# Reading a nanobody interface on a Serratia tail fiber assembly protein

Our target is a tail fiber assembly protein from Serratia: MKSYVYSAKNNAFYPISMKTVYQAAGSWPRDGKQIDDSVYLEFAATVPPAGMARITGENGLPAWVSVDN

Our starting binder is a nanobody: QVKLQQSGGGLVQPGGSLRLSCAASESLSKFYAAGWYRQAPGNQRELVATILNSGFITYADSVKGRFTISRDNAKNTVYLQMNNLEPGDTAVYYCNLQKLISKTKLKKYWGQGTQVTVSS

Let's look at the site, numbering each chain sequentially rather than by an antibody scheme. The binder's CDR3 runs along the target strand from V65 to D68, backbone to backbone. CDR1 meets target N11, I55 and T56, while CDR2 rests against target loop residues K9 and N10.

Every substitution is made in the binder and compared with the best version so far, the working design. All the structures, and every gain, loss or tie, are computed estimates rather than measurements.

## K103S

We begin in CDR3 with K103S, and the modelled interaction is about as strong as before. The lysine lies against target E58 and forms a salt bridge with it, whereas serine only grazes target E58 and V65. That charge pair apparently contributes little, and we keep the starting design.

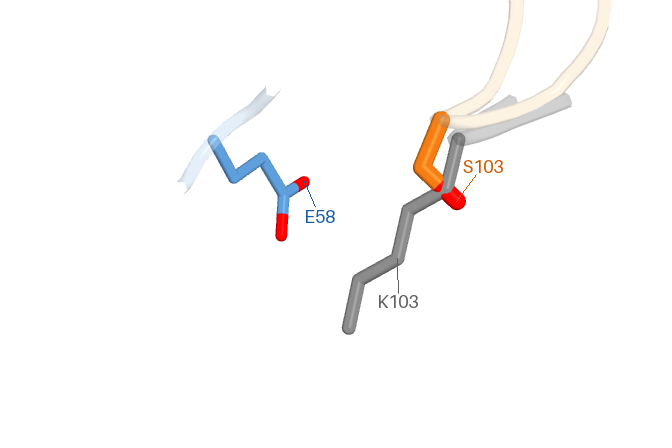
K103S beside target E58, with the old side chain in gray, the new one in orange and target residues in blue. Here and below, any dashes link polar atoms that lie close in one sampled model; the text goes by what most predictions agree on, which may be fewer bonds.

## K105R

K105R, also in CDR3, leaves predicted affinity essentially unchanged. Where lysine rests against target D68, arginine forms a salt bridge, but a hydrogen bond from the binder's T104 backbone to target S66 disappears. The two effects may cancel, and lysine stays.

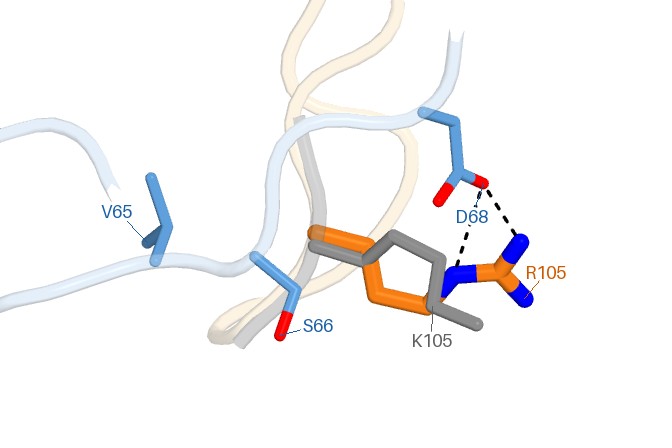
K105R with target V65, S66 and D68.

## Y32H

In CDR1, Y32H is strongly disfavored by the calculation. Tyrosine sits against target I55 and hydrogen-bonds to target N11 and the backbone of T56. Histidine is shorter and more polar, so it may fail to span these partners, though the variant gives no reliable pose to check.

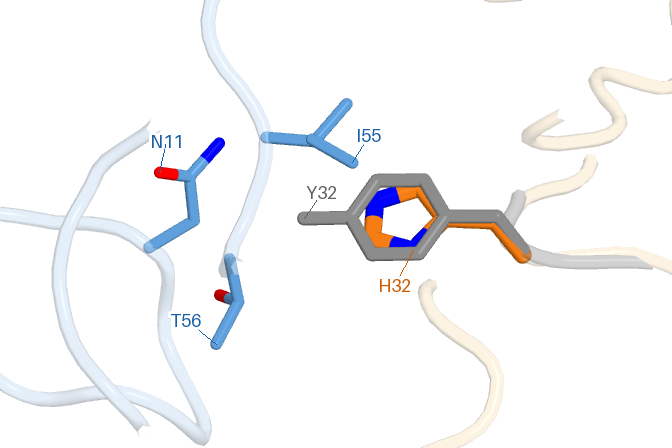
Y32H laid onto the earlier design's pose, with target N11, I55 and T56.

## F56V

Moving to CDR2, the F56V variant is expected to be a much weaker binder. Phenylalanine lies against target N10, and with valine the binder cannot be placed with any certainty. A small, branched side chain is probably a poor replacement for a broad ring.

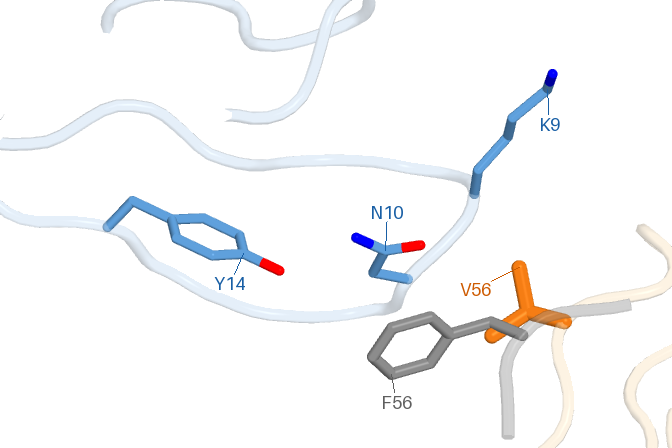
F56V with target K9, N10 and Y14.

## K108Y

With K108Y in CDR3, the modelled interaction gets stronger. Tyrosine keeps lysine's contact with target V67 and its backbone hydrogen bond to target D68, and also reaches target N69. The neighbors respond too: binder K107 gains a salt bridge to target D68, and binder framework residue W110 gains a hydrogen bond to target N69. The ring may help settle this whole stretch against the end of the strand. We carry K108Y forward.

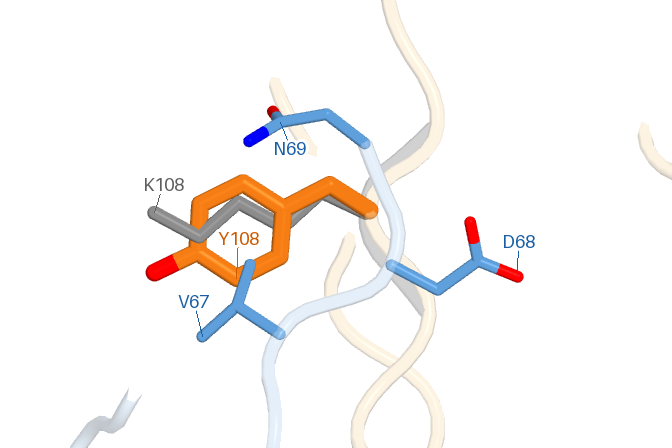
K108Y with target V67, D68 and N69.

## K103S, with Y108 present

On this new background, K103S is neither favored nor disfavored by the calculation. Serine again gives up the salt bridge to target E58 for glancing contacts with target E58 and V65. This supports the idea that the bridge is dispensable, perhaps because water competes for both charges. The working design keeps K103.

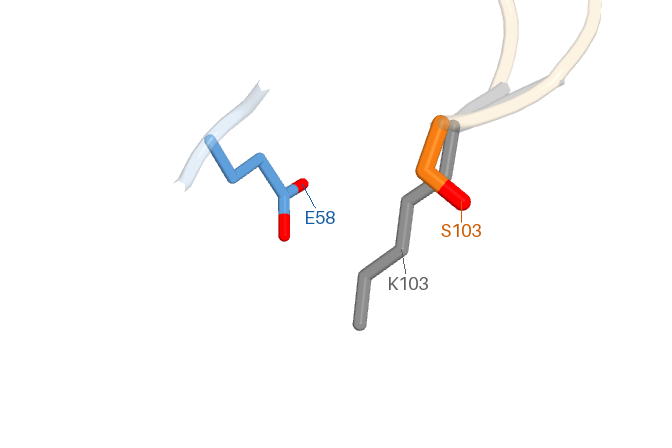
K103S with target E58.

## A34M

A34M in CDR1 makes no appreciable difference to predicted binding. Neither alanine nor the larger methionine maintains contact with the target, so the added bulk seems to have nothing to offer the interface. Alanine stays.

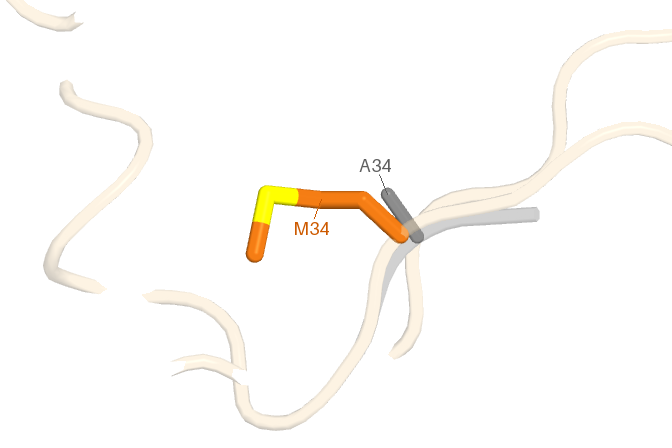
A34M, with no target residue close enough to be drawn.

## S54T

S54T in CDR2 is expected to enhance affinity. Both serine and threonine lie against target K9 and hydrogen-bond to its backbone, so the contacts alone don't explain the gain. Threonine keeps the hydroxyl and adds a methyl group, which might steady the loop or tighten the fit. S54T joins K108Y in the working design.

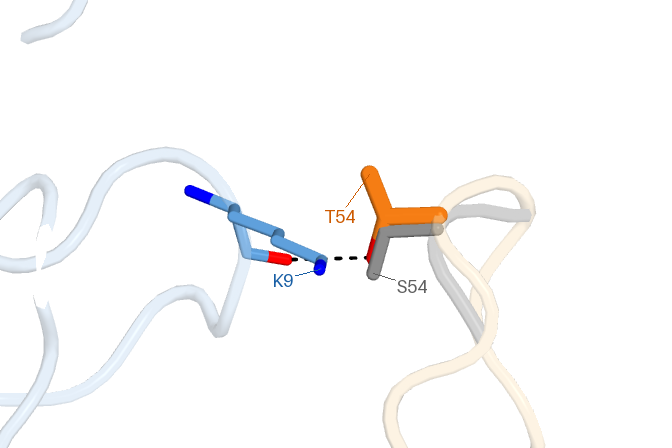
S54T with target K9.

## Y32I

Back in CDR1, Y32I makes the modelled interaction far weaker. In the working design, tyrosine touches target I55 and hydrogen-bonds to the backbone of target T56. Isoleucine holds no lasting contact, and the binder shifts on the target. Taken with histidine, this suggests that neither a small polar ring nor hydrophobicity alone replaces tyrosine's reach and hydroxyl.

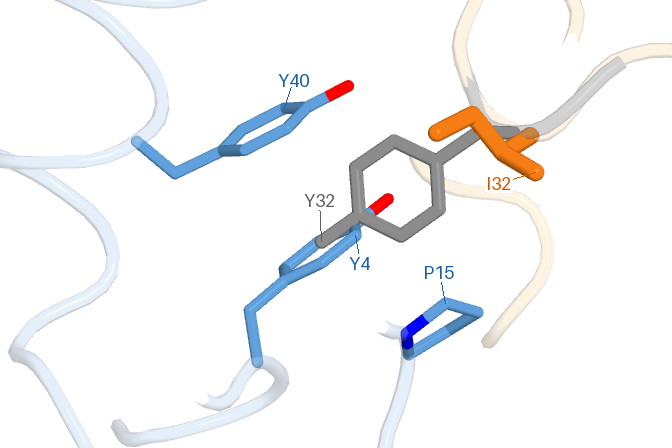
Y32I with the old binder laid onto the new pose, showing target Y4, P15 and Y40.

## K103R

The K103R variant is expected to bind about as well as the working design. Arginine still leans on target E58 but, despite its positive charge, does not reproduce the salt bridge. Again that loss seems to cost little, and we stay with lysine.

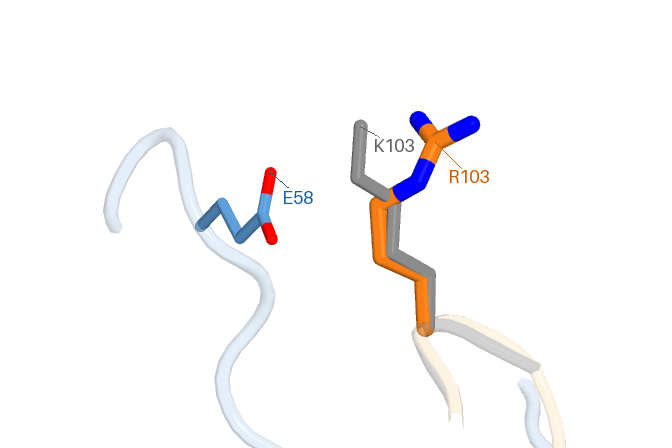
K103R with target E58.

## T104N

Next door in CDR3, T104N leaves the modelled interaction at much the same strength. Asparagine preserves threonine's hydrogen bonding to target S66. Those bonds come from the binder's backbone, which plausibly lets another small polar side chain serve. We keep threonine.

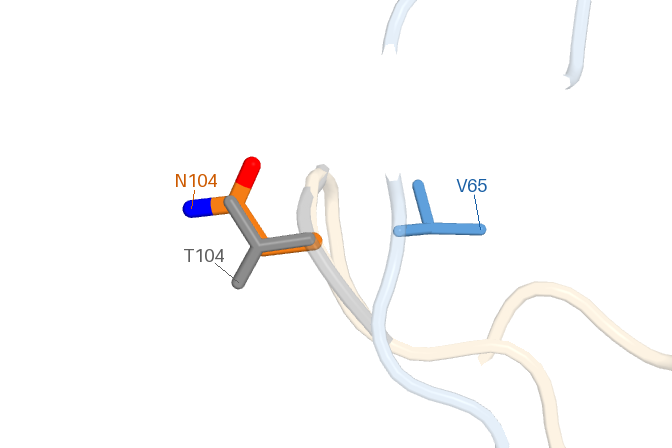
T104N with target V65.

## L106H

L106H is expected to reduce affinity sharply. This CDR3 leucine nestles against target V65 while its backbone pairs with target S66 and D68. Histidine yields no dependable pose, so we can only infer that a polar ring fits poorly against the nonpolar valine.

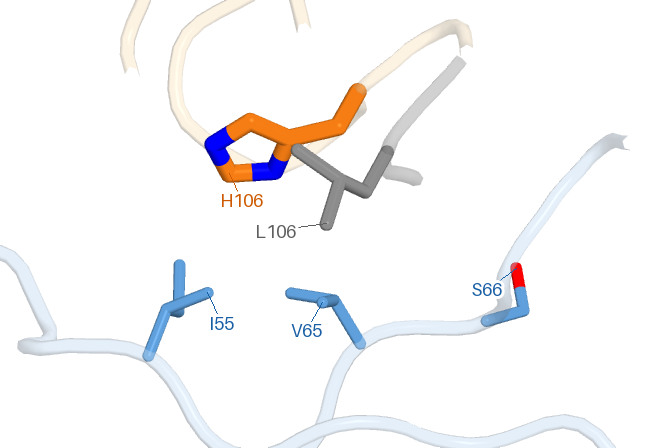
L106H laid onto the earlier design's pose, with target I55, V65 and S66.

## L106K

At the same position, L106K is heavily disfavored by the calculation. No convincing arrangement replaces leucine's strand pairing and its contact with target V65. Lysine is flexible, but burying its charge would be costly. Both variants point toward a need for nonpolar packing here, and leucine stays.

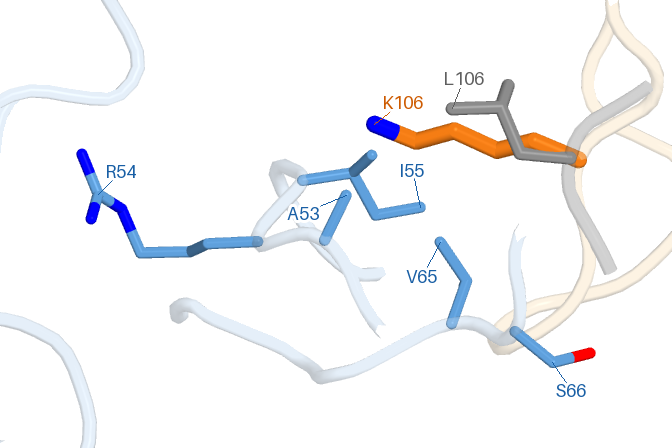
L106K laid onto the earlier design's pose, with target A53, R54, I55, V65 and S66.

## F56Y

With F56Y in CDR2, predicted affinity holds about level. Tyrosine rests on target N10 just as phenylalanine does. Compare that with valine: the ring appears to be what matters, and the extra hydroxyl brings no evident benefit. The working design retains F56.

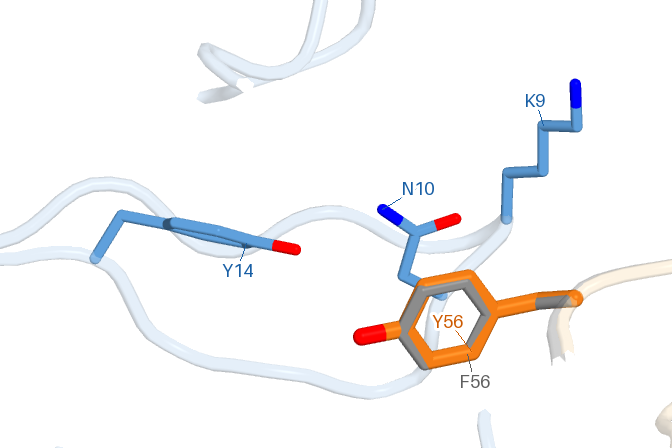
F56Y with target K9, N10 and Y14.

## K103P

K103P comes out roughly neutral in the calculation. Proline stays in contact with target E58, without the salt bridge. Since proline also restricts the backbone and has no amide hydrogen, this CDR3 position looks very permissive. The substitution is not carried forward.

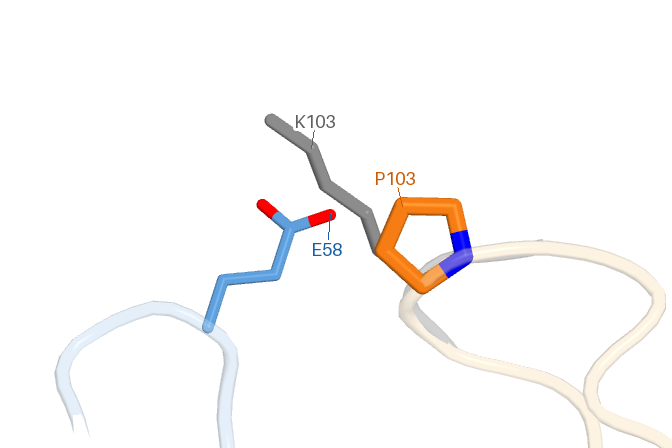
K103P with target E58.

## T104I

One residue along, T104I is expected to give a far weaker binder. Threonine's backbone bonds to target S66, but the isoleucine variant has no trustworthy pose. Both side chains are beta-branched, and asparagine is tolerated, so lost polarity or added nonpolar bulk is a likelier cause than branching.

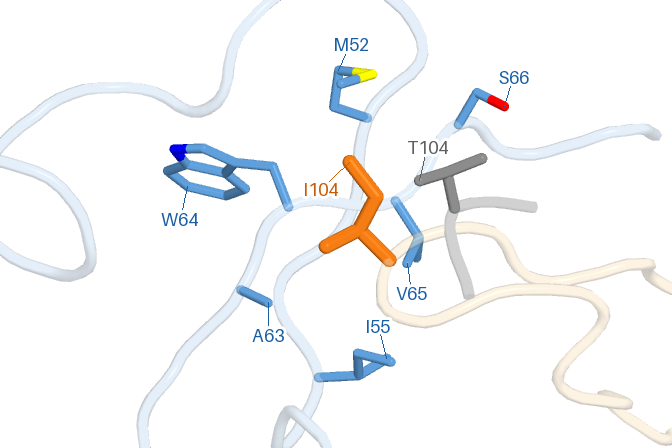
T104I laid onto the earlier design's pose, with target M52, I55, A63, W64, V65 and S66.

## T104P

With T104P, the modelled interaction gets weaker, though less drastically than with isoleucine. The hydrogen bonds to target S66 vanish, and proline merely brushes target V65 and S66. Its missing amide hydrogen probably matters here because position 104, unlike 103, pairs with the target's backbone. Threonine remains.

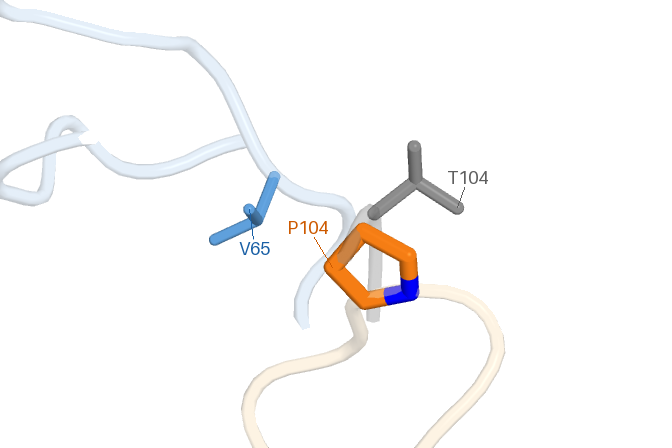
T104P with target V65.

## F56I

In CDR2, F56I is expected to reduce affinity greatly. Isoleucine keeps phenylalanine's contact with target N10 and even reaches target K9, but binder L52 loses its own contact with that asparagine. Alongside valine and tyrosine, this suggests that a flat ring seats CDR2 in a way that branched aliphatic side chains cannot.

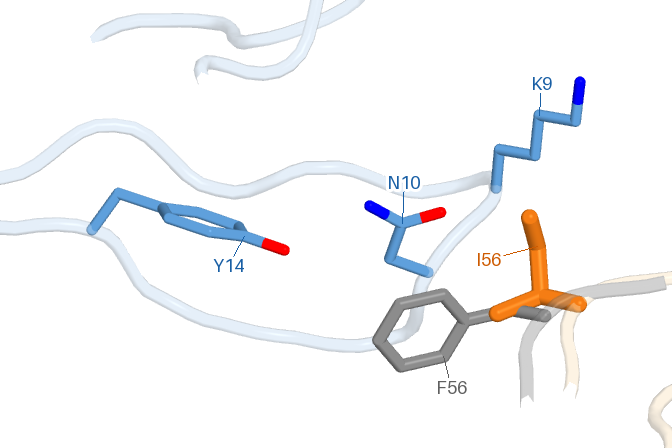
F56I with target K9, N10 and Y14.

## S54T and K108Y together

The best design overall carries S54T and K108Y: QVKLQQSGGGLVQPGGSLRLSCAASESLSKFYAAGWYRQAPGNQRELVATILNTGFITYADSVKGRFTISRDNAKNTVYLQMNNLEPGDTAVYYCNLQKLISKTKLKYYWGQGTQVTVSS

It is expected to be a much stronger binder than the starting nanobody, although we can place only moderate confidence in its predicted interface.

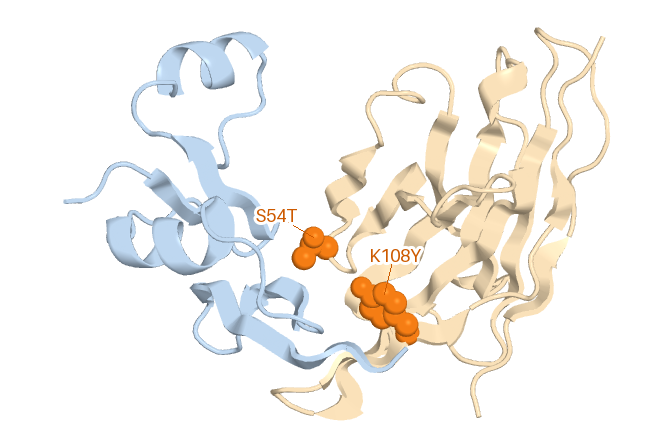
The whole final complex, with the target in pale blue, the binder in pale orange and the S54T and K108Y side chains as orange spheres.

So what does this target want from a binder? The predictions favor a CDR3 whose backbone pairs with target S66 and D68 through positions 104, 106 and 108. Along that stretch, they prefer a small polar threonine or asparagine at 104, nonpolar leucine at 106, and tyrosine over lysine at 108, with binder K107 and W110 adding polar contacts nearby.

In the binder's other loops, they favor tyrosine at 32 against target I55 and T56, threonine over serine at 54 against target K9, and phenylalanine or tyrosine at 56 against target N10. Binder position 103 is forgiving despite its salt bridge, and the single substitutions tried at 34 and 105 change little.

What the predictions advise against is histidine or isoleucine at 32, branched aliphatic residues at 56, isoleucine or proline at 104, and polar or charged residues at 106.